Substitutions in a minibinder against a DUF4232 domain-containing protein

The target is a DUF4232 domain-containing protein from Arenivirga flava, and the sequence used here may be one domain of it.

Target sequence: MLPTAAAATMLALALAGCSGAAAPQPTASSSPPPASTSPTASPTPSPSATSQGEPPRCLASDLSGTAVTDEGGGAAGSFGLRLVLVNEGAASCSLQGWPGVSFVGGGDGTQLGEPATQDRSGRYGDATVVLEPGGSAYAPLMVEQALNYSNADCQSRDADGFRVYPPGDEGSLFIETDDLIACTTGVELLEVGPMQAG

Starting binder sequence: MIEELERLYYEYRRRYEYYKERYYALNDAAPAEFQKMGFFARMEYYLRNGRHSYPGQSSEDFRLLIEKRAAKRIYRRLGREIRRLRAAA

Backbone model:
């Protein structure tokens, strides 16, 4: 039977990767010295005092992402995820607002169906989130089950994960997610909230 | 080491493609009454057959869904590990 071939694959399962472990990026050994402020007579200040504004917005190229189940986010026929973004860059950056989110599939990043609608109900605050290097934020994402729809309405296909555009960025990152099925039609399965501290 | 992982990767990717093609072919060929079931009829069927049963699916479709998902998870995990090992080299 076909299941008997599974025994030959036990070696592959032993390499079910530990998420996240073994990238010893050179952690900058120095925390930057505390930011200097306006002109101090001390030895060379770091970058001059920051303006009242926020750091520049985060770019997709400086972020990494994962999707994590949001146990309290689901309802009948849907489930919740948190799209967690981590600042992998060396400088602080900011995120404010709704990321763009679409299913992708086909093994090549082909978009499947409609991008997420935005949750503008006010349920989530939309304040700016500042990410220090290594800091994280998340967007709540509600995902409706494609199989709630008739086959005629949805024309479902497997998805590989999400393409995510940080708020205000035209660049994107890919968040691999298992077990996704998308509609390839105009059915809207995704609703995303604004970035949350986290 | 990486070569062996790559061999397994393509083996499970081929299994995934086979199960995926069969699954969607059978799903697309499902009888019209199942393809057109309304929301309440699907909910009743769903409740009677458990939350993991899909309206309009036969037992063969459900089995193919499980096999498709399992094969995909395996080849995707292998792909991640191969990329991790190459980045560490």

Everything said below about structure or binding comes out of a model, and none of it has been measured.

The first mutant carries E4L, near the start of the binder's helix 1. Glu4 has no steady contact with the target, so the substitution trades an acidic side chain for a greasy one away from the interface. Here's what E4L does to this binder: it is predicted to leave affinity about unchanged. The baseline stays as it is. Leu4 finds no target contact either. The pose shifts a little and Arg80 of the binder no longer lies against the target's Glu176, but the predicted ranking hardly responds, as one might expect when the changed residue faces no partner.

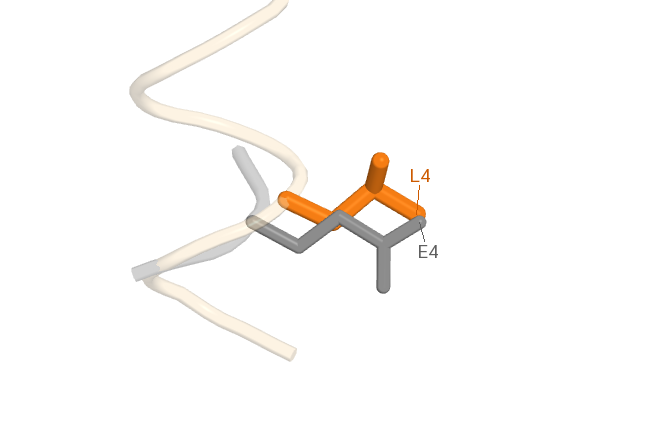
E4L, with the old side chain in gray and the new one in orange, the old binder laid onto the new pose; target residues would be blue, but none is close enough to be drawn. These views use one predicted model apiece and draw its polar contacts as dashes; the text goes by what most predictions agree on, which may be fewer bonds.

The next mutant is R80A, in helix 4. In the baseline Arg80 lies against the target's Glu176 and forms a salt bridge with it. Taken alone, the R80A variant is predicted to bind the target far less tightly than the baseline, which is therefore kept. The model does not settle on a pose it trusts, so no new contacts can be read. The likely reason is charge: alanine is small and neutral and cannot pair with an acidic residue.

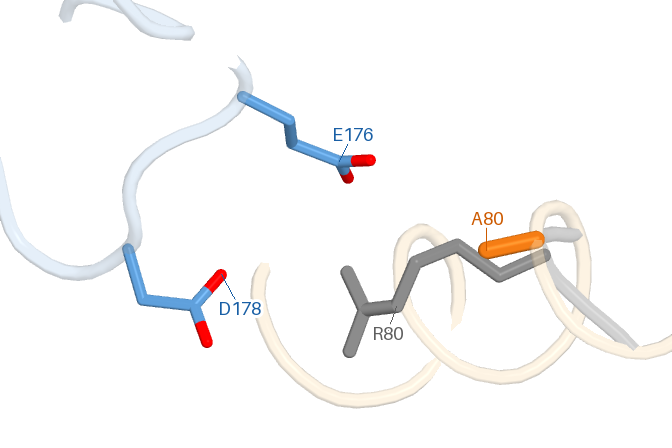
R80A laid onto the earlier design's pose, with the target's Glu176 and Asp178 drawn.

Y24L changes a tyrosine in helix 1. Tyr24 sits against the target's Ser156, Arg157 and Asp158, and it hydrogen-bonds to both the backbone and the side chain of Asp158. The binder is altered by Y24L, and its predicted grip on the target is thereby greatly loosened. The baseline is unchanged. Again there is no reliable pose to inspect. Leucine is hydrophobic but has neither an aromatic ring nor a hydroxyl, so it probably cannot replace what tyrosine does beside Asp158.

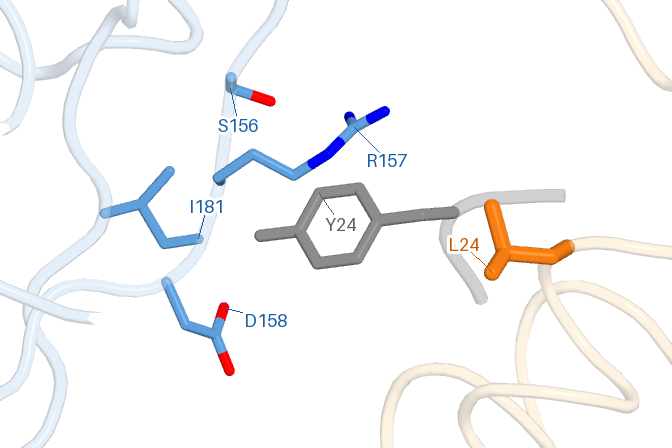
Y24L laid onto the earlier design's pose, with the target's Ser156, Arg157, Asp158 and Ile181 drawn.

R73K is a conservative substitution in helix 4, one positive side chain for another. Arg73 rests against the target's Asp178 and forms a salt bridge with Asp179. Introducing R73K into the binder lowers its predicted affinity for the target, and the baseline is retained. Lys73 keeps both of those contacts, so the local picture does not explain the drop. Elsewhere the pose shifts: Arg80 loses its packing against Glu176 and Arg83 loses its salt bridge with the same residue. Perhaps lysine, though equally charged, supports a slightly different placement of the helix.

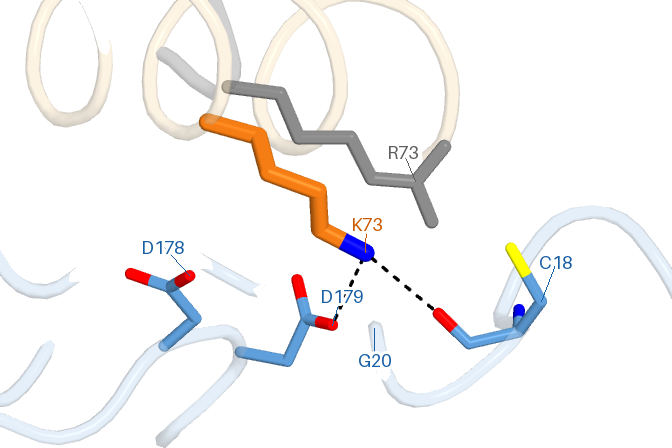
R73K, the old binder laid onto the new pose, with the target's Cys18, Gly20, Asp178 and Asp179 drawn.

L5V trims a hydrophobic side chain in helix 1. Leu5 has no steady contact with the target. Looked at L5V today. Predicted call: does next to nothing to binding. The baseline carries on unaltered. Val5 makes no steady contact either, and the rest of the interface reads as before. A small change in size, away from the target, plausibly has little to act on.

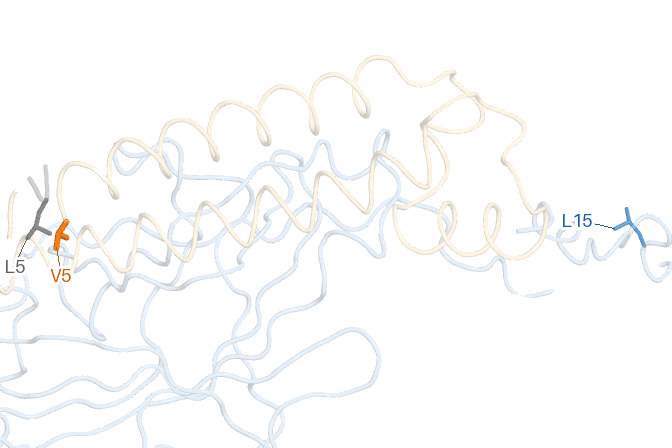
L5V, with the target's Leu15 drawn.

Y54F removes a hydroxyl from a tyrosine in a loop of the binder. Tyr54 has no steady target contact. It is Y54F that is being evaluated, and the resulting binder is predicted to be about as tight a binder of the target as the baseline, which stays in place. The pose shifts, but Phe54 has no steady contact with the target, so the lost hydroxyl was probably not serving the interface.

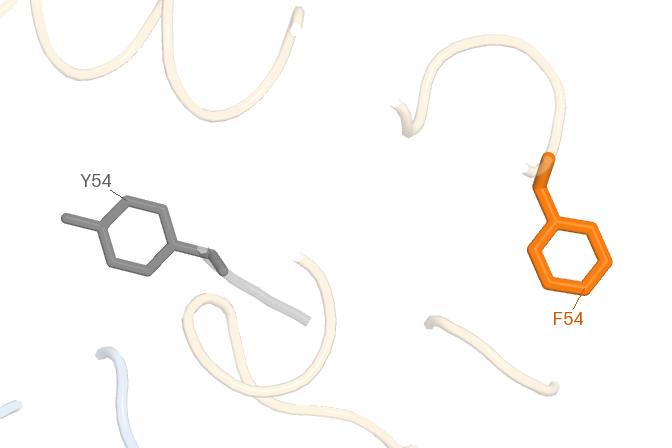
Y54F, the old binder laid onto the new pose; no target residue is close enough to be drawn.

R69Y exchanges a positive side chain in helix 4 for an aromatic one. Arg69 has only light contact with the target's Asp179 and Ile181. Here's what R69Y does to this binder: it is predicted to lower affinity by a large margin. The baseline stands. No trustworthy pose emerges, so the fate of Tyr69 is unknown. The light contact alone would not suggest so large an effect; losing a positive charge close to acidic residues may be part of it.

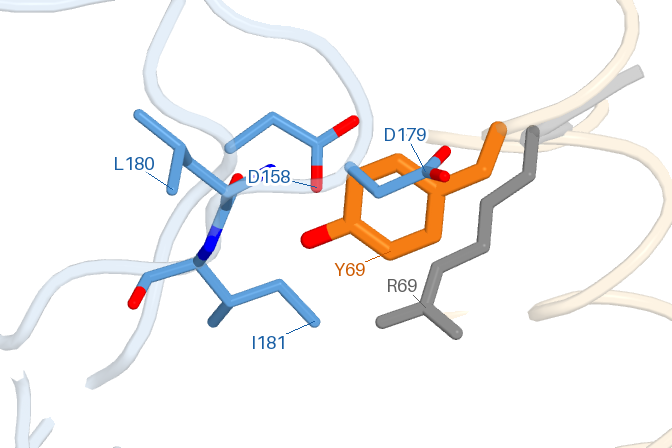
R69Y laid onto the earlier design's pose, with the target's Asp158, Asp179, Leu180 and Ile181 drawn.

R80N returns to helix 4 and the arginine that pairs with the target's Glu176. This time the replacement is polar rather than a bare methyl group. Taken alone, the R80N variant is expected to bind the target far less tightly than the baseline, so it is not carried forward. The model again offers no pose worth reading. Asparagine can hydrogen-bond, but it is shorter than arginine and uncharged. Together with R80A, this suggests that polarity by itself is not enough here.

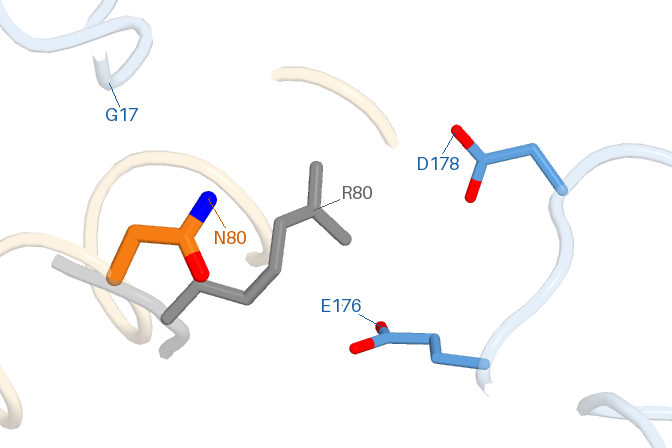
R80N laid onto the earlier design's pose, with the target's Gly17, Glu176 and Asp178 drawn.

Y24S revisits the tyrosine in helix 1 that sits over Ser156, Arg157 and Asp158 of the target. Serine keeps a hydroxyl but drops the ring. The binder is altered by Y24S, and its modelled grip on the target is thereby loosened a great deal. The baseline remains. With no dependable pose, the contacts of Ser24 cannot be described. Leucine offered bulk without a hydroxyl and serine offers a hydroxyl without bulk; since neither serves, the position probably needs both features of tyrosine, though no variant separates them cleanly.

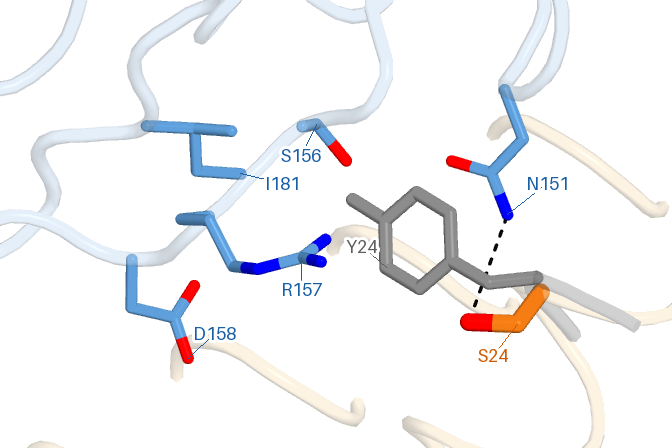
Y24S, with the target's Asn151, Ser156, Arg157, Asp158 and Ile181 drawn.

N27Q lengthens a side chain in helix 1 by one methylene while keeping its amide. Asn27 makes only marginal contact with the target's Asn151. Introducing N27Q into the binder raises its predicted affinity for the target, and this mutant becomes the new baseline. Gln27 now rests against Asn151 and hydrogen-bonds to Ser156, both backbone and side chain. The pose shifts too, and Arg76 gains a hydrogen bond to the backbone of Asp160 and packing against Glu176. The extra reach of glutamine is the likely reason.

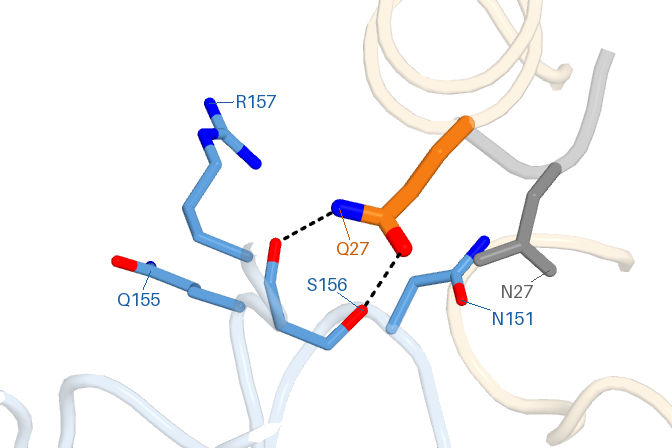
N27Q, with the target's Asn151, Gln155, Ser156 and Arg157 drawn.

D28L, tested on the N27Q background, sits one residue along helix 1. Asp28 forms a salt bridge with the target's Arg157. Looked at D28L today. Predicted call: reduces binding. The baseline is still the N27Q design. Leu28 has no steady contact with the target. The pose shifts, with Tyr16 gaining packing against Asp158, while Gln27 loses its hydrogen bond to the Ser156 side chain, Arg73 its packing against Asp178, and Arg76 its bond to the Asp160 backbone. Leucine has no charge to offer Arg157, which probably accounts for part of the drop.

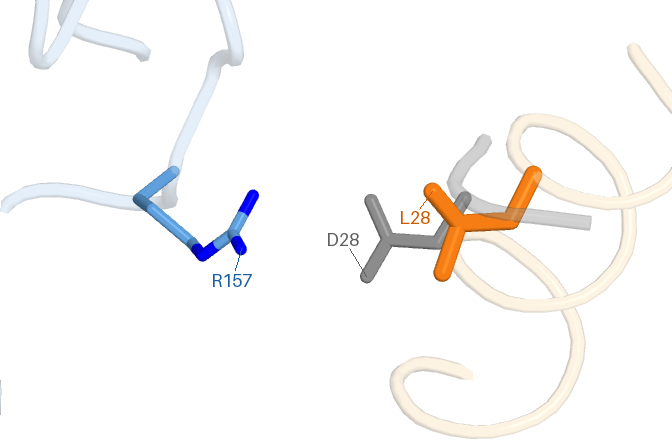
D28L, with the target's Arg157 drawn.

A70V adds a little bulk in helix 4. Ala70 makes no steady contact with the target. It is A70V that is being evaluated, and the resulting binder is predicted to be about as tight a binder of the target as the baseline, which does not change. The pose moves somewhat, yet Val70 also lacks a steady target contact. The added bulk apparently has no partner to meet.

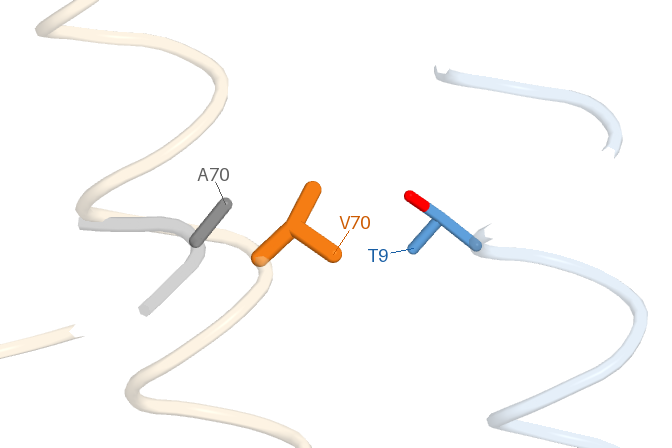
A70V, with the target's Thr9 drawn.

L65Y puts an aromatic ring at a position in helix 4 where Leu65 only grazes the target's Leu147 and Ile181. Here's what L65Y does to this binder: it is predicted to raise affinity. The mutant is carried forward, so the baseline now holds both N27Q and L65Y. Tyr65 lies against Leu147. With a shift in pose, Tyr16 gains packing on Asp158, Arg69 a salt bridge with Asp179 and Arg80 one with Asp178, while Arg73 loses its packing on Asp178. The larger aromatic side chain probably covers Leu147 better, though the other gains may contribute.

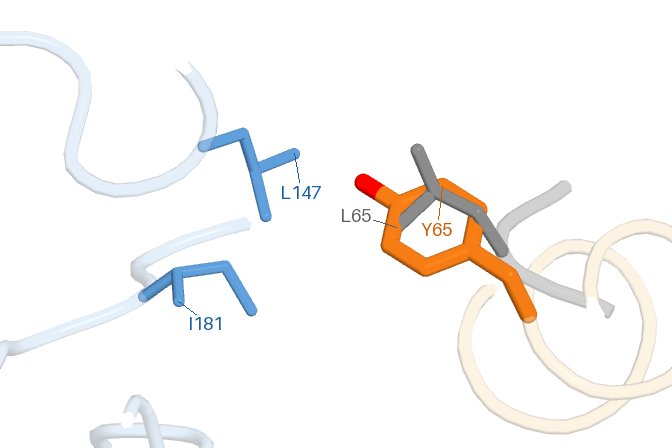
L65Y, with the target's Leu147 and Ile181 drawn.

Q35L changes a residue in helix 2. Gln35 hydrogen-bonds through its backbone to the backbones of the target's Asn151 and Ala152, and its side chain bonds to and rests against Asn151. Taken alone, the Q35L variant is predicted to bind the target far less tightly than the baseline, and the baseline is kept. Leu35 retains the backbone bonds and the packing but not the side-chain hydrogen bond, which leucine cannot make. The whole pose is also different, so that one lost bond need not be the full cause.

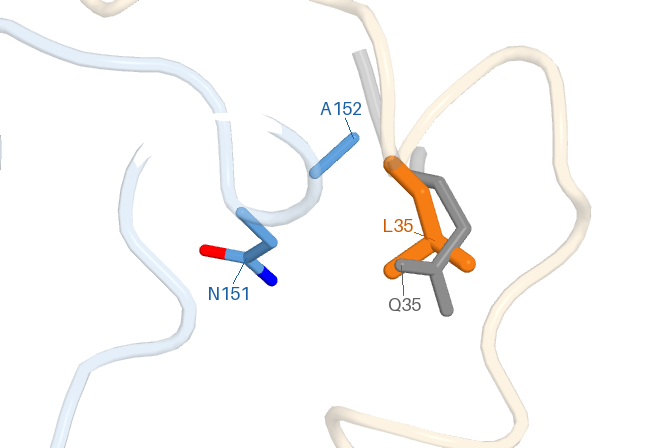
Q35L, the old binder laid onto the new pose, with the target's Asn151 and Ala152 drawn.

R76Q neutralises an arginine in helix 4. Arg76 forms salt bridges with the target's Asp160 and Glu176, packs against both and hydrogen-bonds to the backbone of Asp160. The binder is altered by R76Q, yet its predicted grip on the target is kept about as it was. The baseline stays. Gln76 only packs against Glu176, and Gln27 loses its bond to the Ser156 side chain. That is a surprisingly mild result for the contacts lost; perhaps neighbouring positive residues, which also reach Asp160 and Glu176, compensate.

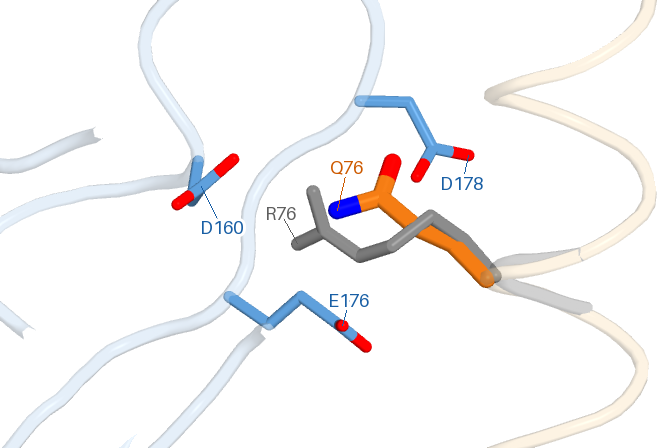
R76Q, the old binder laid onto the new pose, with the target's Asp160, Glu176 and Asp178 drawn.

Y16F strips the hydroxyl from a tyrosine in helix 1. Tyr16 both hydrogen-bonds to and packs against the target's Asp158. Introducing Y16F into the binder keeps its predicted affinity for the target about the same, and the baseline is not replaced. Phe16 still packs against Asp158 but cannot hydrogen-bond to it, and Gln27 again loses its bond to the Ser156 side chain. Since Tyr24 and Lys68 also engage Asp158 in the baseline, the hydroxyl at position 16 may be dispensable.

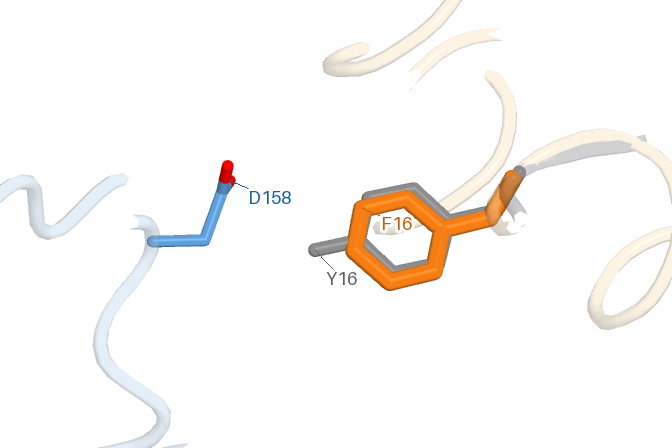
Y16F, the old binder laid onto the new pose, with the target's Asp158 drawn.

M37I swaps one hydrophobic side chain for another in a loop. Met37 lightly brushes the target's Ser150 and Asn151. Looked at M37I today. Predicted call: does little or nothing to binding. The baseline holds. Ile37 touches the same residues just as lightly. As the pose shifts, Phe40 gains packing on Gln145 and a backbone hydrogen bond with Leu147, and the contacts do not explain why these bring no predicted benefit.

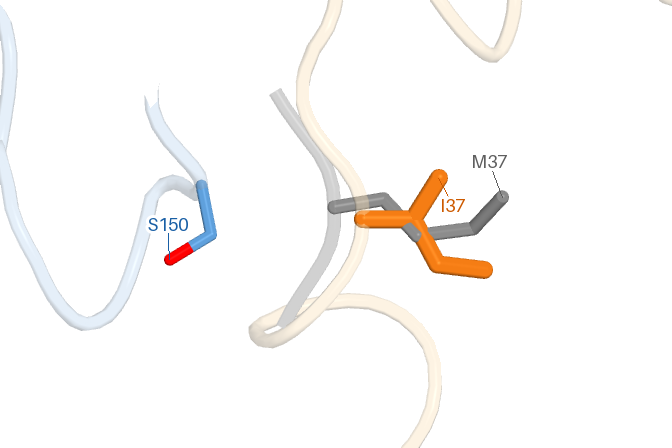
M37I, the old binder laid onto the new pose, with the target's Ser150 drawn.

Q35D goes back to helix 2 and the glutamine that meets Asn151 and Ala152. Aspartate is polar, but shorter and negatively charged. It is Q35D that is being evaluated, and the resulting binder is predicted to be a looser binder of the target than the baseline, which is retained. The side chain of Asp35 hydrogen-bonds to the backbones of Asn151 and Ala152, in place of the backbone pairing, and still packs on Asn151. Gln27 loses its packing on Asn151 and its bond to the Ser156 side chain. The shorter side chain probably cannot keep the original arrangement.

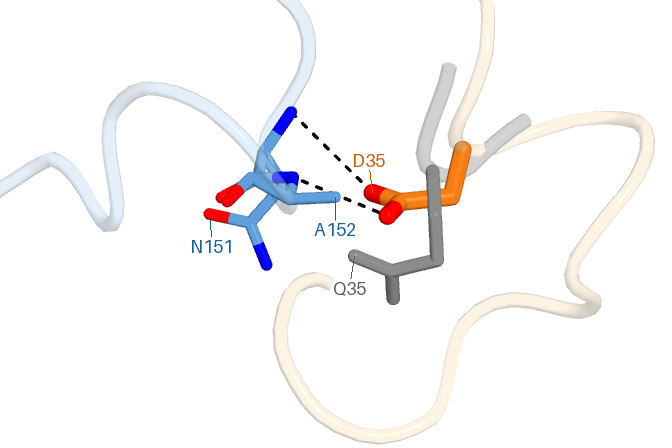
Q35D, the old binder laid onto the new pose, with the target's Asn151 and Ala152 drawn.

The best design overall is the starting binder with N27Q and L65Y, and it is predicted to bind far better than the start.

Final binder sequence: MIEELERLYYEYRRRYEYYKERYYALQDAAPAEFQKMGFFARMEYYLRNGRHSYPGQSSEDFRLYIEKRAAKRIYRRLGREIRRLRAAA

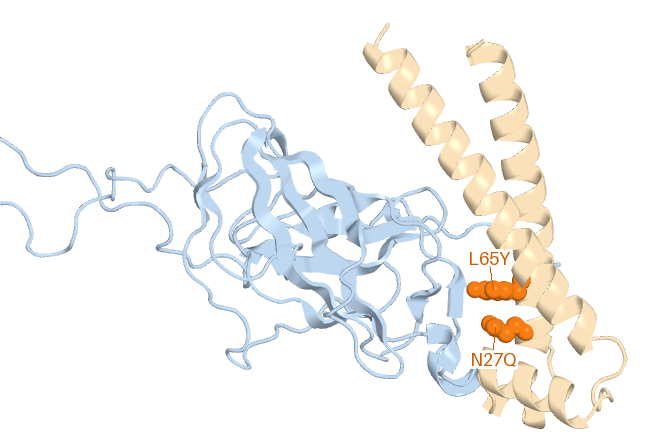
The whole final complex, target in pale blue and binder in pale orange, with the side chains that differ from the start shown as orange spheres.

What does this target want from a binder? Its site is rich in acidic residues, Asp158, Asp160, Glu176, Asp178 and Asp179, and the predictions favor a helix that brings positive charge to them. At position 80 they favor arginine strongly over alanine or asparagine. At 73 they prefer arginine to lysine, so charge alone is not the whole story, and at 69 they disfavor tyrosine heavily. Position 76 is more forgiving, since glutamine is tolerated. Lys68, Lys72 and Arg83 also pair with acidic residues in the final model, but no substitution tests them.

In helix 1, the predictions favor tyrosine at 24, where neither leucine nor serine will do, and an acidic residue at 28 facing the target's Arg157. Position 16 accepts tyrosine or phenylalanine. Around Asn151 and Ser156, they favor glutamine at both 27 and 35: long, neutral and able to hydrogen-bond. Near Leu147, a large aromatic side chain at 65 is favored over leucine, although its gain comes with other changes in the pose.

The things to avoid are removing positive charge near the acidic residues without a compensating partner, putting leucine where a polar or charged side chain has a partner, and shortening side chains that must reach. Positions 4, 5, 54 and 70 have no steady target contact, and the single substitutions tried there make little predicted difference, so they offer little leverage on binding.